The target is a DUF3168 domain-containing protein from Alphaproteobacteria.

Target sequence: MIEGVIVRLEERVPDLRGRTAAAADLAALMAANALPQAPVAAHVLPVALQGGRESSATALFIQDLEEVVGVLLTFRAVGRTGGQELARVRDIIRQVVEAVAGWGPDEVPGVFRLARGGMVRMSGGTLVYQLDFAITDQLRIRP

Starting nanobody, numbered sequentially along the chain: EVQLVESGGGVVQPGGSLRLSCVASRITVSGRSMAWYRQTPGNQRDWLATIGSKGKLYYADSVKGRFTVSRDNAKNTVYLQMNSLRPEDTALYYCRDLTGNYWGQGTLVTVSS

The predicted pose of the binder on its target:
């Protein structure tokens, strides 16, 4: 899942080539102040596994599962100039949404949808923006 | 300190083959997402191939069918087998640990007649 999203971003978003990596924990990444020096970079991380609608019968339990994958975008030198830097930020966010929404990795039958997006931090001219993508699969258990 | 050391680059004629090696130290390649990139002067690094943490393989369209990525956990090494090489494959080739975001120094591949 995580690797597939990284590959997709590297293929479809030119500004992220060589600048997308995995992260296990958002808090550790932010606390270590280990944000990359590149003008823009991405980290792909697991965010949540959510249970949905279920049904059960004598022989079969079925539940919708929703996996949420985060794309954390880091933009350097933002928040001082006129519209040029903000326009580029918006454009890269749009490119990421267009790359991931409606697409799914081979290991699952579904496709990602944009669940939410928002600023996580703005400090020292660095903007950190997170996009959460949700994909649905099914849990099937025979008691 | 983590090091990734590429080797196996060289000069080869069109249609030839090379196998690149990436030897890791201070990390194990087992269970990590490892990738190959290449770069020509004045351009960004282009992604070529990935071997995922669970062994799933991914290839860029430009190299699919010609390049094969693999891993030898006993030698802590990732390989890129490059077949049917073309002049446009001339580049500096990099190994990358996607999990830890470490890069190697690169190994030069030149394809010319």
């Amino acid at each position: 899942m995580i690797e597939g999203v990284i590959v997709r971003l590297e293929e479809r978003v030119p500004d992220l080539r060589g600048r997308t990596a995995a992260a296990a924990d958002l808090a550790a990444l932010m606390a270590a102040n280990a944000l990359p020096q590149a003008p823009v970079a991405a980290h792909v991380l697991p965010v949540a596994l959510q249970g949905g609608r279920e049904s059960s019968a004598t022989a079969l339990f079925i539940q919708d599962l929703e996996e949420v994958v985060g794309v954390l975008l880091t933009f350097r030198a933002v928040g001082r100039t006129g519209g040029q830097e903000l326009a580029r930020v918006r454009d890269i966010i749009r490119q990421v949404v267009e790359a991931v929404a409606g697409w799914g990795p081979d290991e699952v039958p579904g496709v990602f949808r944009l669940a939410r997006g928002g600023m996580v931090r703005m400090s020292g001219g660095t903007l950190v923006y997170q996009l959460d993508f949700a994909i649905t699969d099914q849990l099937r258990i025979r008691p | 300190e983590v090091q990734l050391v590429e080797s196996g680059g060289g000069v080869v004629q069109p249609g030839g083959s090379l196998r690149l090696s990436c030897v890791a130290s201070r990390i194990t390649v087992s269970g990590r997402s490892m990738a190959w990139y290449r770069q020509t002067p004045g351009n960004q690094r282009d992604w070529l191939a990935t071997i995922g943490s669970k062994g799933k393989l991914y290839y860029a369209d430009s190299v699919k069918g010609r390049f094969t990525v693999s891993r030898d956990n006993a030698k802590n090494t990732v390989y890129l087998q490059m077949n049917s090489l073309r002049p446009e494959d001339t580049a500096l080739y990099y190994c990358r640990d996607l999990t830890g975001n470490y890069w190697g120094q690169g190994t030069l591949v030149t394809v010319s007649s």

All structures and binding effects here are computed estimates, and none has been tested by experiment.

The first variant has tyrosine in place of the binder's Arg96, a CDR3 residue that forms a salt bridge with the target's Glu10 and a hydrogen bond to its Thr20 backbone. It ranks lower than the starting design, which remains the baseline. No reliable pose emerges, perhaps because a rigid, neutral ring suits this acidic spot less than a flexible, positive chain.

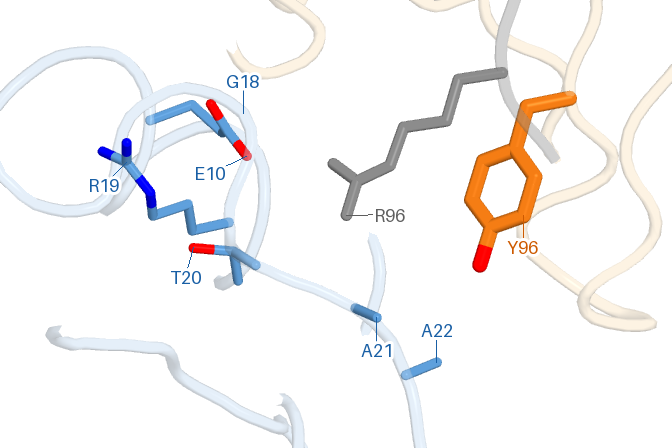
Tyrosine in place of Arg96 near the target's Glu10 and Thr20, with the old side chain gray, the new one orange and target residues blue. Here and below, any dashes link polar atoms that lie close in one sampled model; the text counts only contacts that most of the models share.

Methionine in place of Ser33 changes a CDR1 residue that hydrogen-bonds to the target's Glu3 and lies against it. This edit is expected to enhance affinity and joins the baseline. Met33 gives up the hydrogen bond but touches both Glu3 and Ile6, while the binder's Tyr58 loses Glu3 and Gly4, and its Leu98 loses Ile6. A long nonpolar chain probably covers this part of the target helix better.

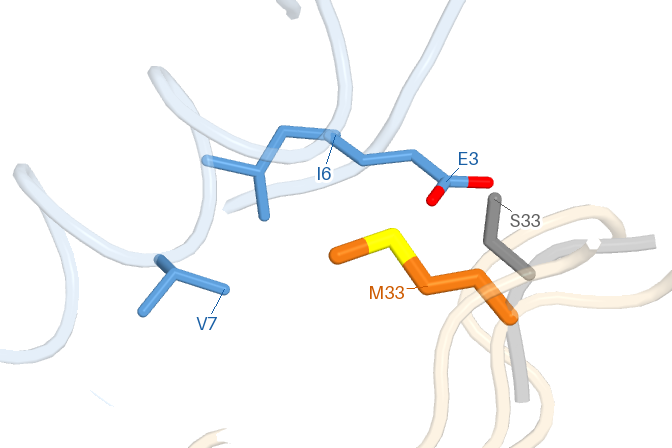
Methionine in place of Ser33, with the target's Glu3, Ile6 and Val7.

Two CDR2 edits come together: isoleucine in place of Gly52, which grazes the target's Glu3, and asparagine in place of Tyr58, which rests on its Val7. The variant is far inferior by the score and is dropped. It has no dependable pose, and either crowding at 52 or loss of the ring at 58 could be responsible.

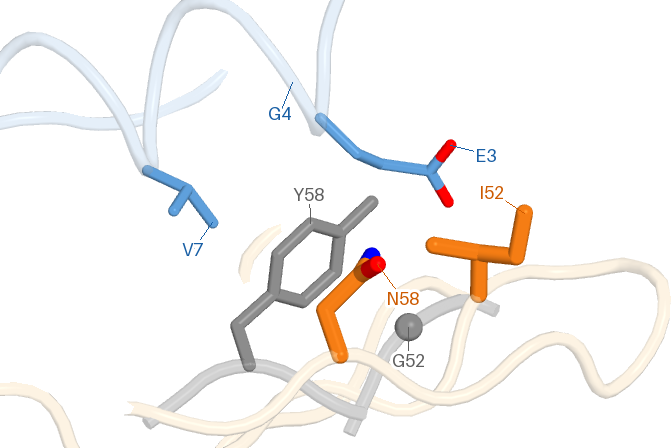
Isoleucine in place of Gly52 and asparagine in place of Tyr58, with the target's Glu3, Gly4 and Val7.

Arginine in place of Ser53, also in CDR2, alters a residue that hydrogen-bonds to the target's Glu3 through both backbone and side chain. The ranking is essentially unchanged, so serine stays. Arg53 keeps only the backbone bond, and a salt bridge appears elsewhere, between the binder's Asp46 and the target's Arg17. The serine hydroxyl may therefore be dispensable.

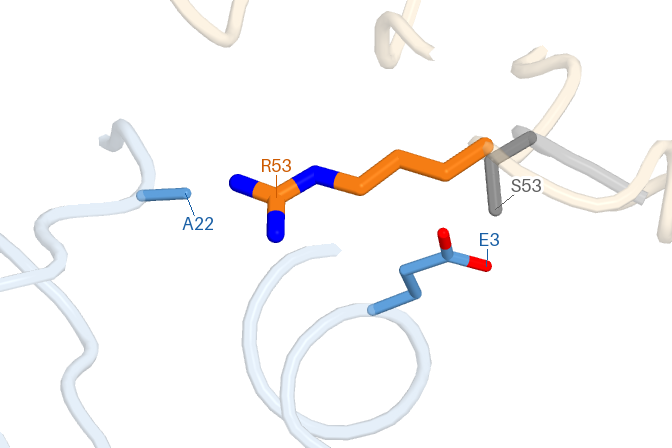
Arginine in place of Ser53, with the target's Glu3 and Ala22.

The next variant combines aspartate in place of Lys56, the CDR2 partner in a salt bridge with the target's Asp106, and histidine in place of Asn101, which contacts the target's Ala21 from CDR3. It is expected to reduce affinity sharply and is set aside. The model finds no convincing pose. Putting a negative charge beside an acidic loop is a plausible cause, though the histidine may contribute.

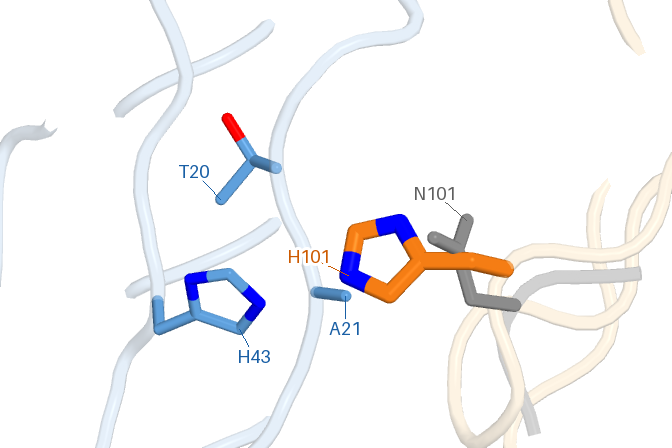
Histidine in place of Asn101, with the target's Thr20, Ala21 and His43.

Threonine in place of Tyr58 is a lone edit to the ring that sits on the target's Val7. This variant ranks far lower, and the baseline stands. Its placement on the target is uncertain; presumably threonine is too short to supply the broad surface that tyrosine lays against the helix.

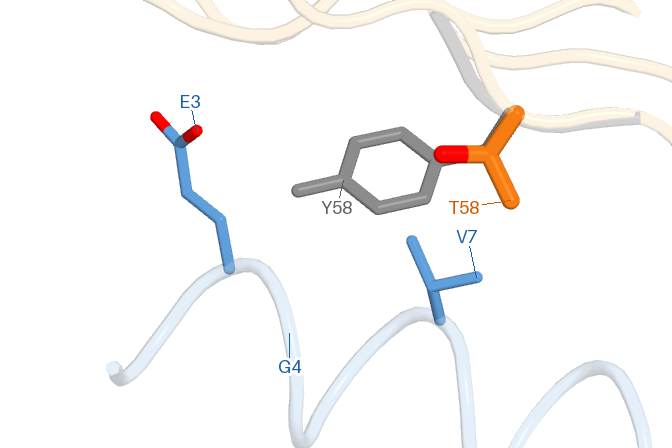
Threonine in place of Tyr58, laid onto the earlier design's pose, with the target's Glu3, Gly4 and Val7.

Isoleucine in place of Ser53, the hydrogen-bond partner of the target's Glu3, is paired with phenylalanine in place of Tyr58, over Val7. By the score the pair is much inferior, and neither is kept. With no trustworthy pose, we cannot tell whether the trouble is a branched nonpolar group beside Glu3, the missing tyrosine hydroxyl, or both.

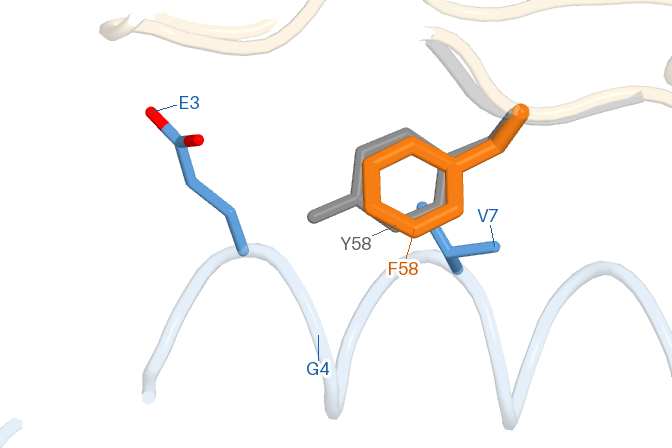
Phenylalanine in place of Tyr58, laid onto the earlier design's pose, with the target's Glu3, Gly4 and Val7.

Valine in place of Leu98 shortens a CDR3 side chain that now only brushes the target's Ile6, Thr20, Ala21 and Ala22. The edit is expected to enhance affinity greatly, giving a new baseline. Val98 itself just skims Ile6 and Thr20. Elsewhere the binder's Gln44 gains a hydrogen bond to the target's Asp15, and its Asn101 leaves Ala21. These contacts hardly explain so large a gain, though a compact residue might let the loop settle more easily.

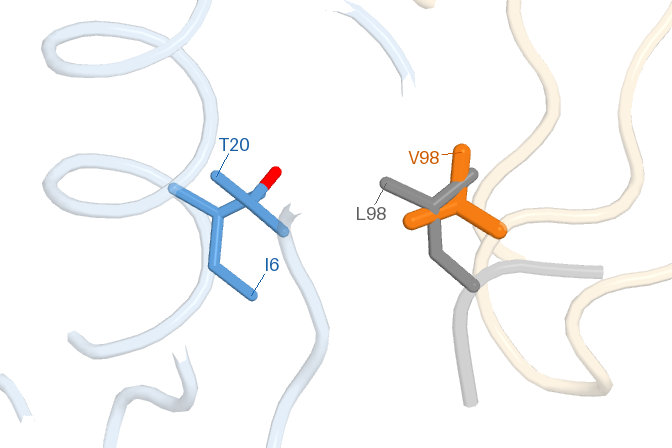
Valine in place of Leu98, with the target's Ile6 and Thr20.

With proline in place of Arg96, the edit falls on a residue that pairs with the target's Glu10, touches Gly18 and hydrogen-bonds to the Thr20 backbone. The variant ranks far below the baseline and is discarded. No credible pose results. Proline has neither charge nor reach, and it may also distort the base of CDR3.

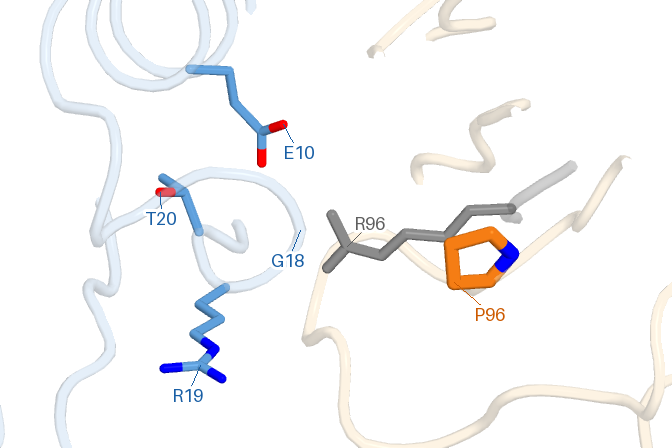
Proline in place of Arg96, with the target's Glu10, Gly18, Arg19 and Thr20.

Aspartate in place of Tyr58 puts a carboxylate where the ring meets the target's Val7. A large reduction in affinity is expected, so tyrosine is retained. The binder cannot be placed with confidence. Aspartate probably offers the valine little cover while bringing negative charge toward an already acidic surface.

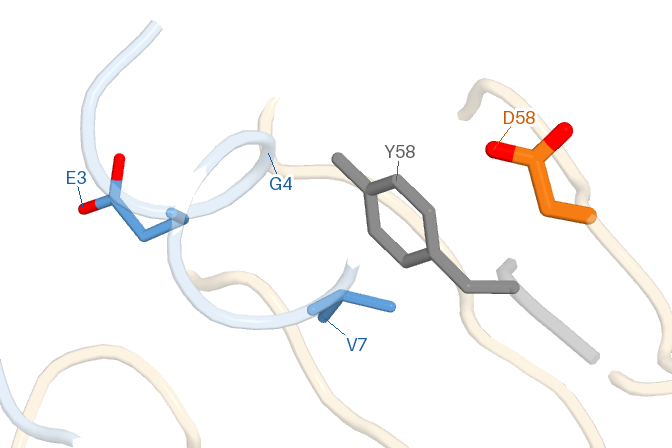
Aspartate in place of Tyr58, with the target's Glu3, Gly4 and Val7.

Arginine in place of Tyr58 brings a long, positive side chain to the same Val7 contact. It is far inferior by the score and is not adopted. Arg58 forms a salt bridge with the target's Asp106, but the pose shifts. The binder's Met33 moves from Ile6 to Val7, its Gln44 trades Asp15 for Arg19, and its Tyr37 loses Gly18, while its Lys56 comes against Asp106. The new charge pair apparently cannot make up for the ring and the original seating.

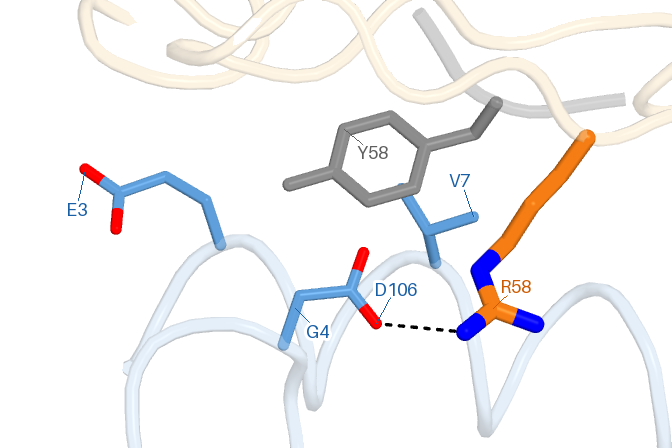
Arginine in place of Tyr58, with the target's Glu3, Gly4, Val7 and Asp106.

Isoleucine in place of Met33 changes the shape of the side chain spanning the target's Glu3 and Ile6. This variant ranks lower, and methionine stays. Ile33 touches Glu3 alone, and the Gln44 bond to the target's Asp15 disappears. The binder's Tyr58 gains contacts with Glu3 and Gly4, including a hydrogen bond to Glu3, and its Asp61 no longer sits close to the like-charged Glu11, yet these do not compensate. Since serine also misses Ile6, methionine's reach seems to matter.

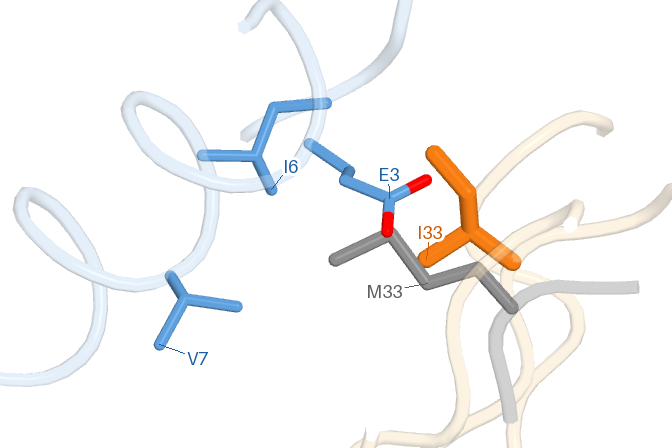
Isoleucine in place of Met33, with the target's Glu3, Ile6 and Val7.

Asparagine in place of Thr99 and histidine in place of Gly100 alter two CDR3 residues with no steady target contact. Together they are superior by the score, and both enter the baseline. Asn99 lies against the target's Ala22 and hydrogen-bonds to its backbone, while the binder's Arg96 adds a bond to the Gly18 backbone. His100 makes no lasting contact. Better attachment along the target strand may explain the gain, but neither edit can be credited alone.

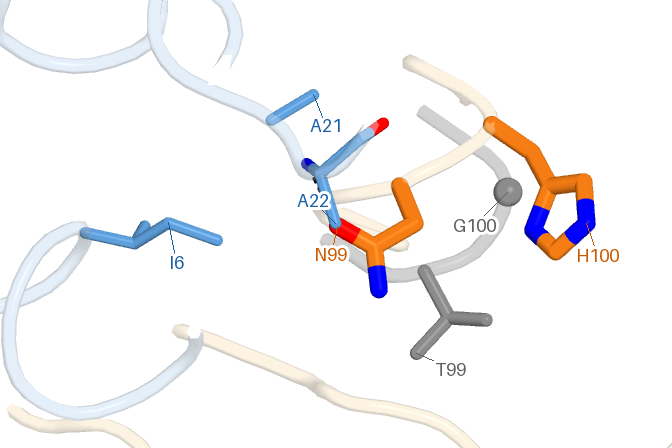
Asparagine in place of Thr99 and histidine in place of Gly100, with the target's Ile6, Ala21 and Ala22.

Another variant has tryptophan in place of Tyr58, over the target's Val7, and lysine in place of Arg96, which engages Glu10 and the Gly18 and Thr20 backbones. It ranks about level with the baseline, which is kept. Trp58 covers Glu3 as well as Val7, whereas Lys96 only touches Gly18, without the salt bridge or hydrogen bonds. The larger ring may offset those losses, or a flexible positive chain may suffice at 96.

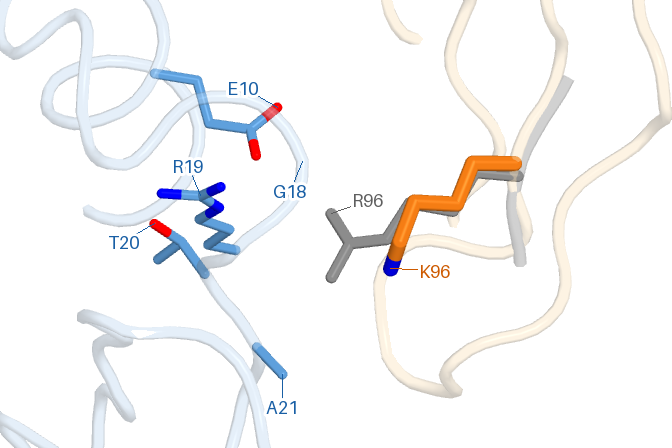
Lysine in place of Arg96, with the target's Glu10, Gly18 and Thr20.

Aspartate in place of Asn99 adds charge to the residue that contacts the target's Ala22 and bonds to its backbone. This is expected to reduce affinity, so asparagine remains. Asp99 keeps the hydrogen bond but not the close packing, and the binder's Asp46 loses its salt bridge with the target's Arg17. A neutral amide likely sits more comfortably against alanine than a carboxylate that favors water.

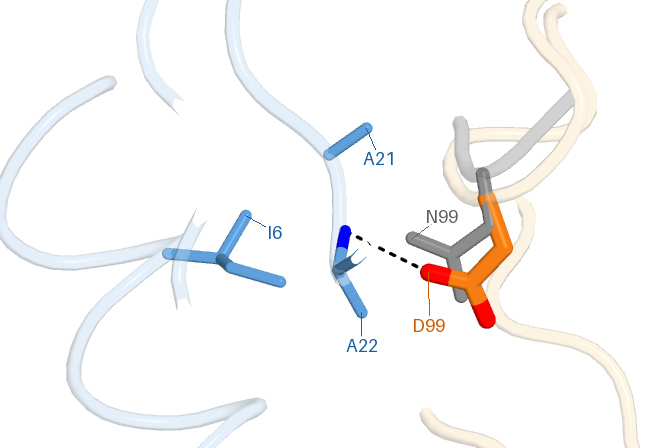
Aspartate in place of Asn99, with the target's Ile6, Ala21 and Ala22.

Arginine in place of Thr50 enlarges a CDR2 residue tucked against the target's Val7. The variant ranks much lower and is rejected. It yields no well-defined pose, possibly because a bulky charged group cannot fit into this nonpolar contact.

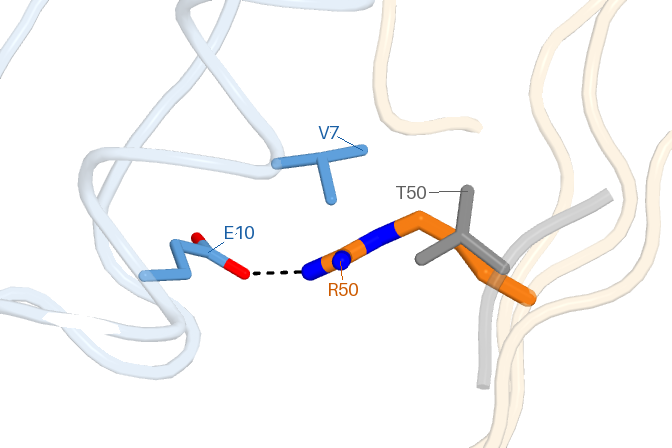
Arginine in place of Thr50, with the target's Val7 and Glu10.

Alanine in place of Gly52 adds a methyl group where the binder only just meets the target's Glu3. Expected affinity is about the same, and glycine stays. Ala52 makes equally slight contact, suggesting room for a methyl but nothing to gain from it.

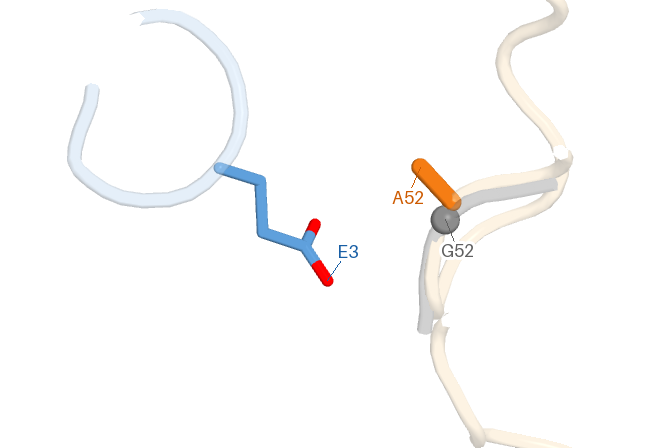
Alanine in place of Gly52, with the target's Glu3.

The best design overall carries Met33, Val98, Asn99 and His100. It ranks far higher than the starting nanobody, and its interface is predicted with confidence.

Its sequence: EVQLVESGGGVVQPGGSLRLSCVASRITVSGRMMAWYRQTPGNQRDWLATIGSKGKLYYADSVKGRFTVSRDNAKNTVYLQMNSLRPEDTALYYCRDVNHNYWGQGTLVTVSS

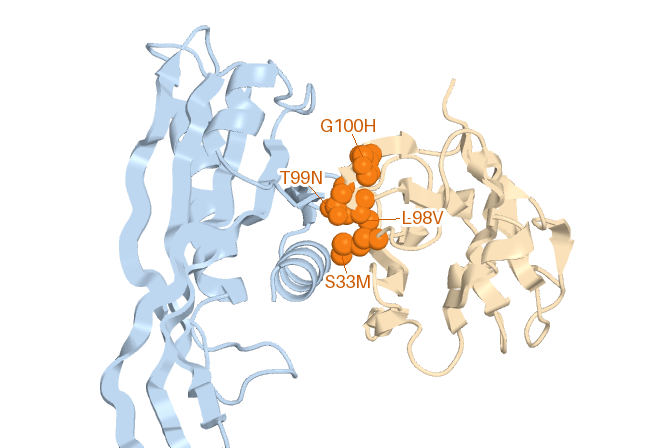
The final complex, with the target pale blue, the binder pale orange and side chains that differ from the start as orange spheres.

The predictions favor a binder that covers the target's Ile6 and Val7 with nonpolar surface and meets the surrounding acids with polar or positive groups. On the binder, that means a long, unbranched Met33, a small Thr50, the framework's Trp47 and a large aromatic at 58, where tyrosine does well and tryptophan is tolerated alongside Lys96. The binder's Tyr37 and Arg96 engage the target's Glu10, Ser53 bonds to Glu3, and Lys56 pairs with Asp106 and Glu107. In CDR3, a compact Val98 and a neutral Asn99 are preferred near the target strand from Thr20 to Ala22. The framework's Gln44, Asp46 and Trp103 meet the target's Asp15, Arg17 and Gly18, respectively.

The predictions disfavor small or charged residues at binder position 58, tyrosine or proline at 96, arginine at 50, isoleucine at 33 and aspartate at 99. Aspartate at 56 and isoleucine at 52 or 53 are also suspect, though each appears only alongside another edit.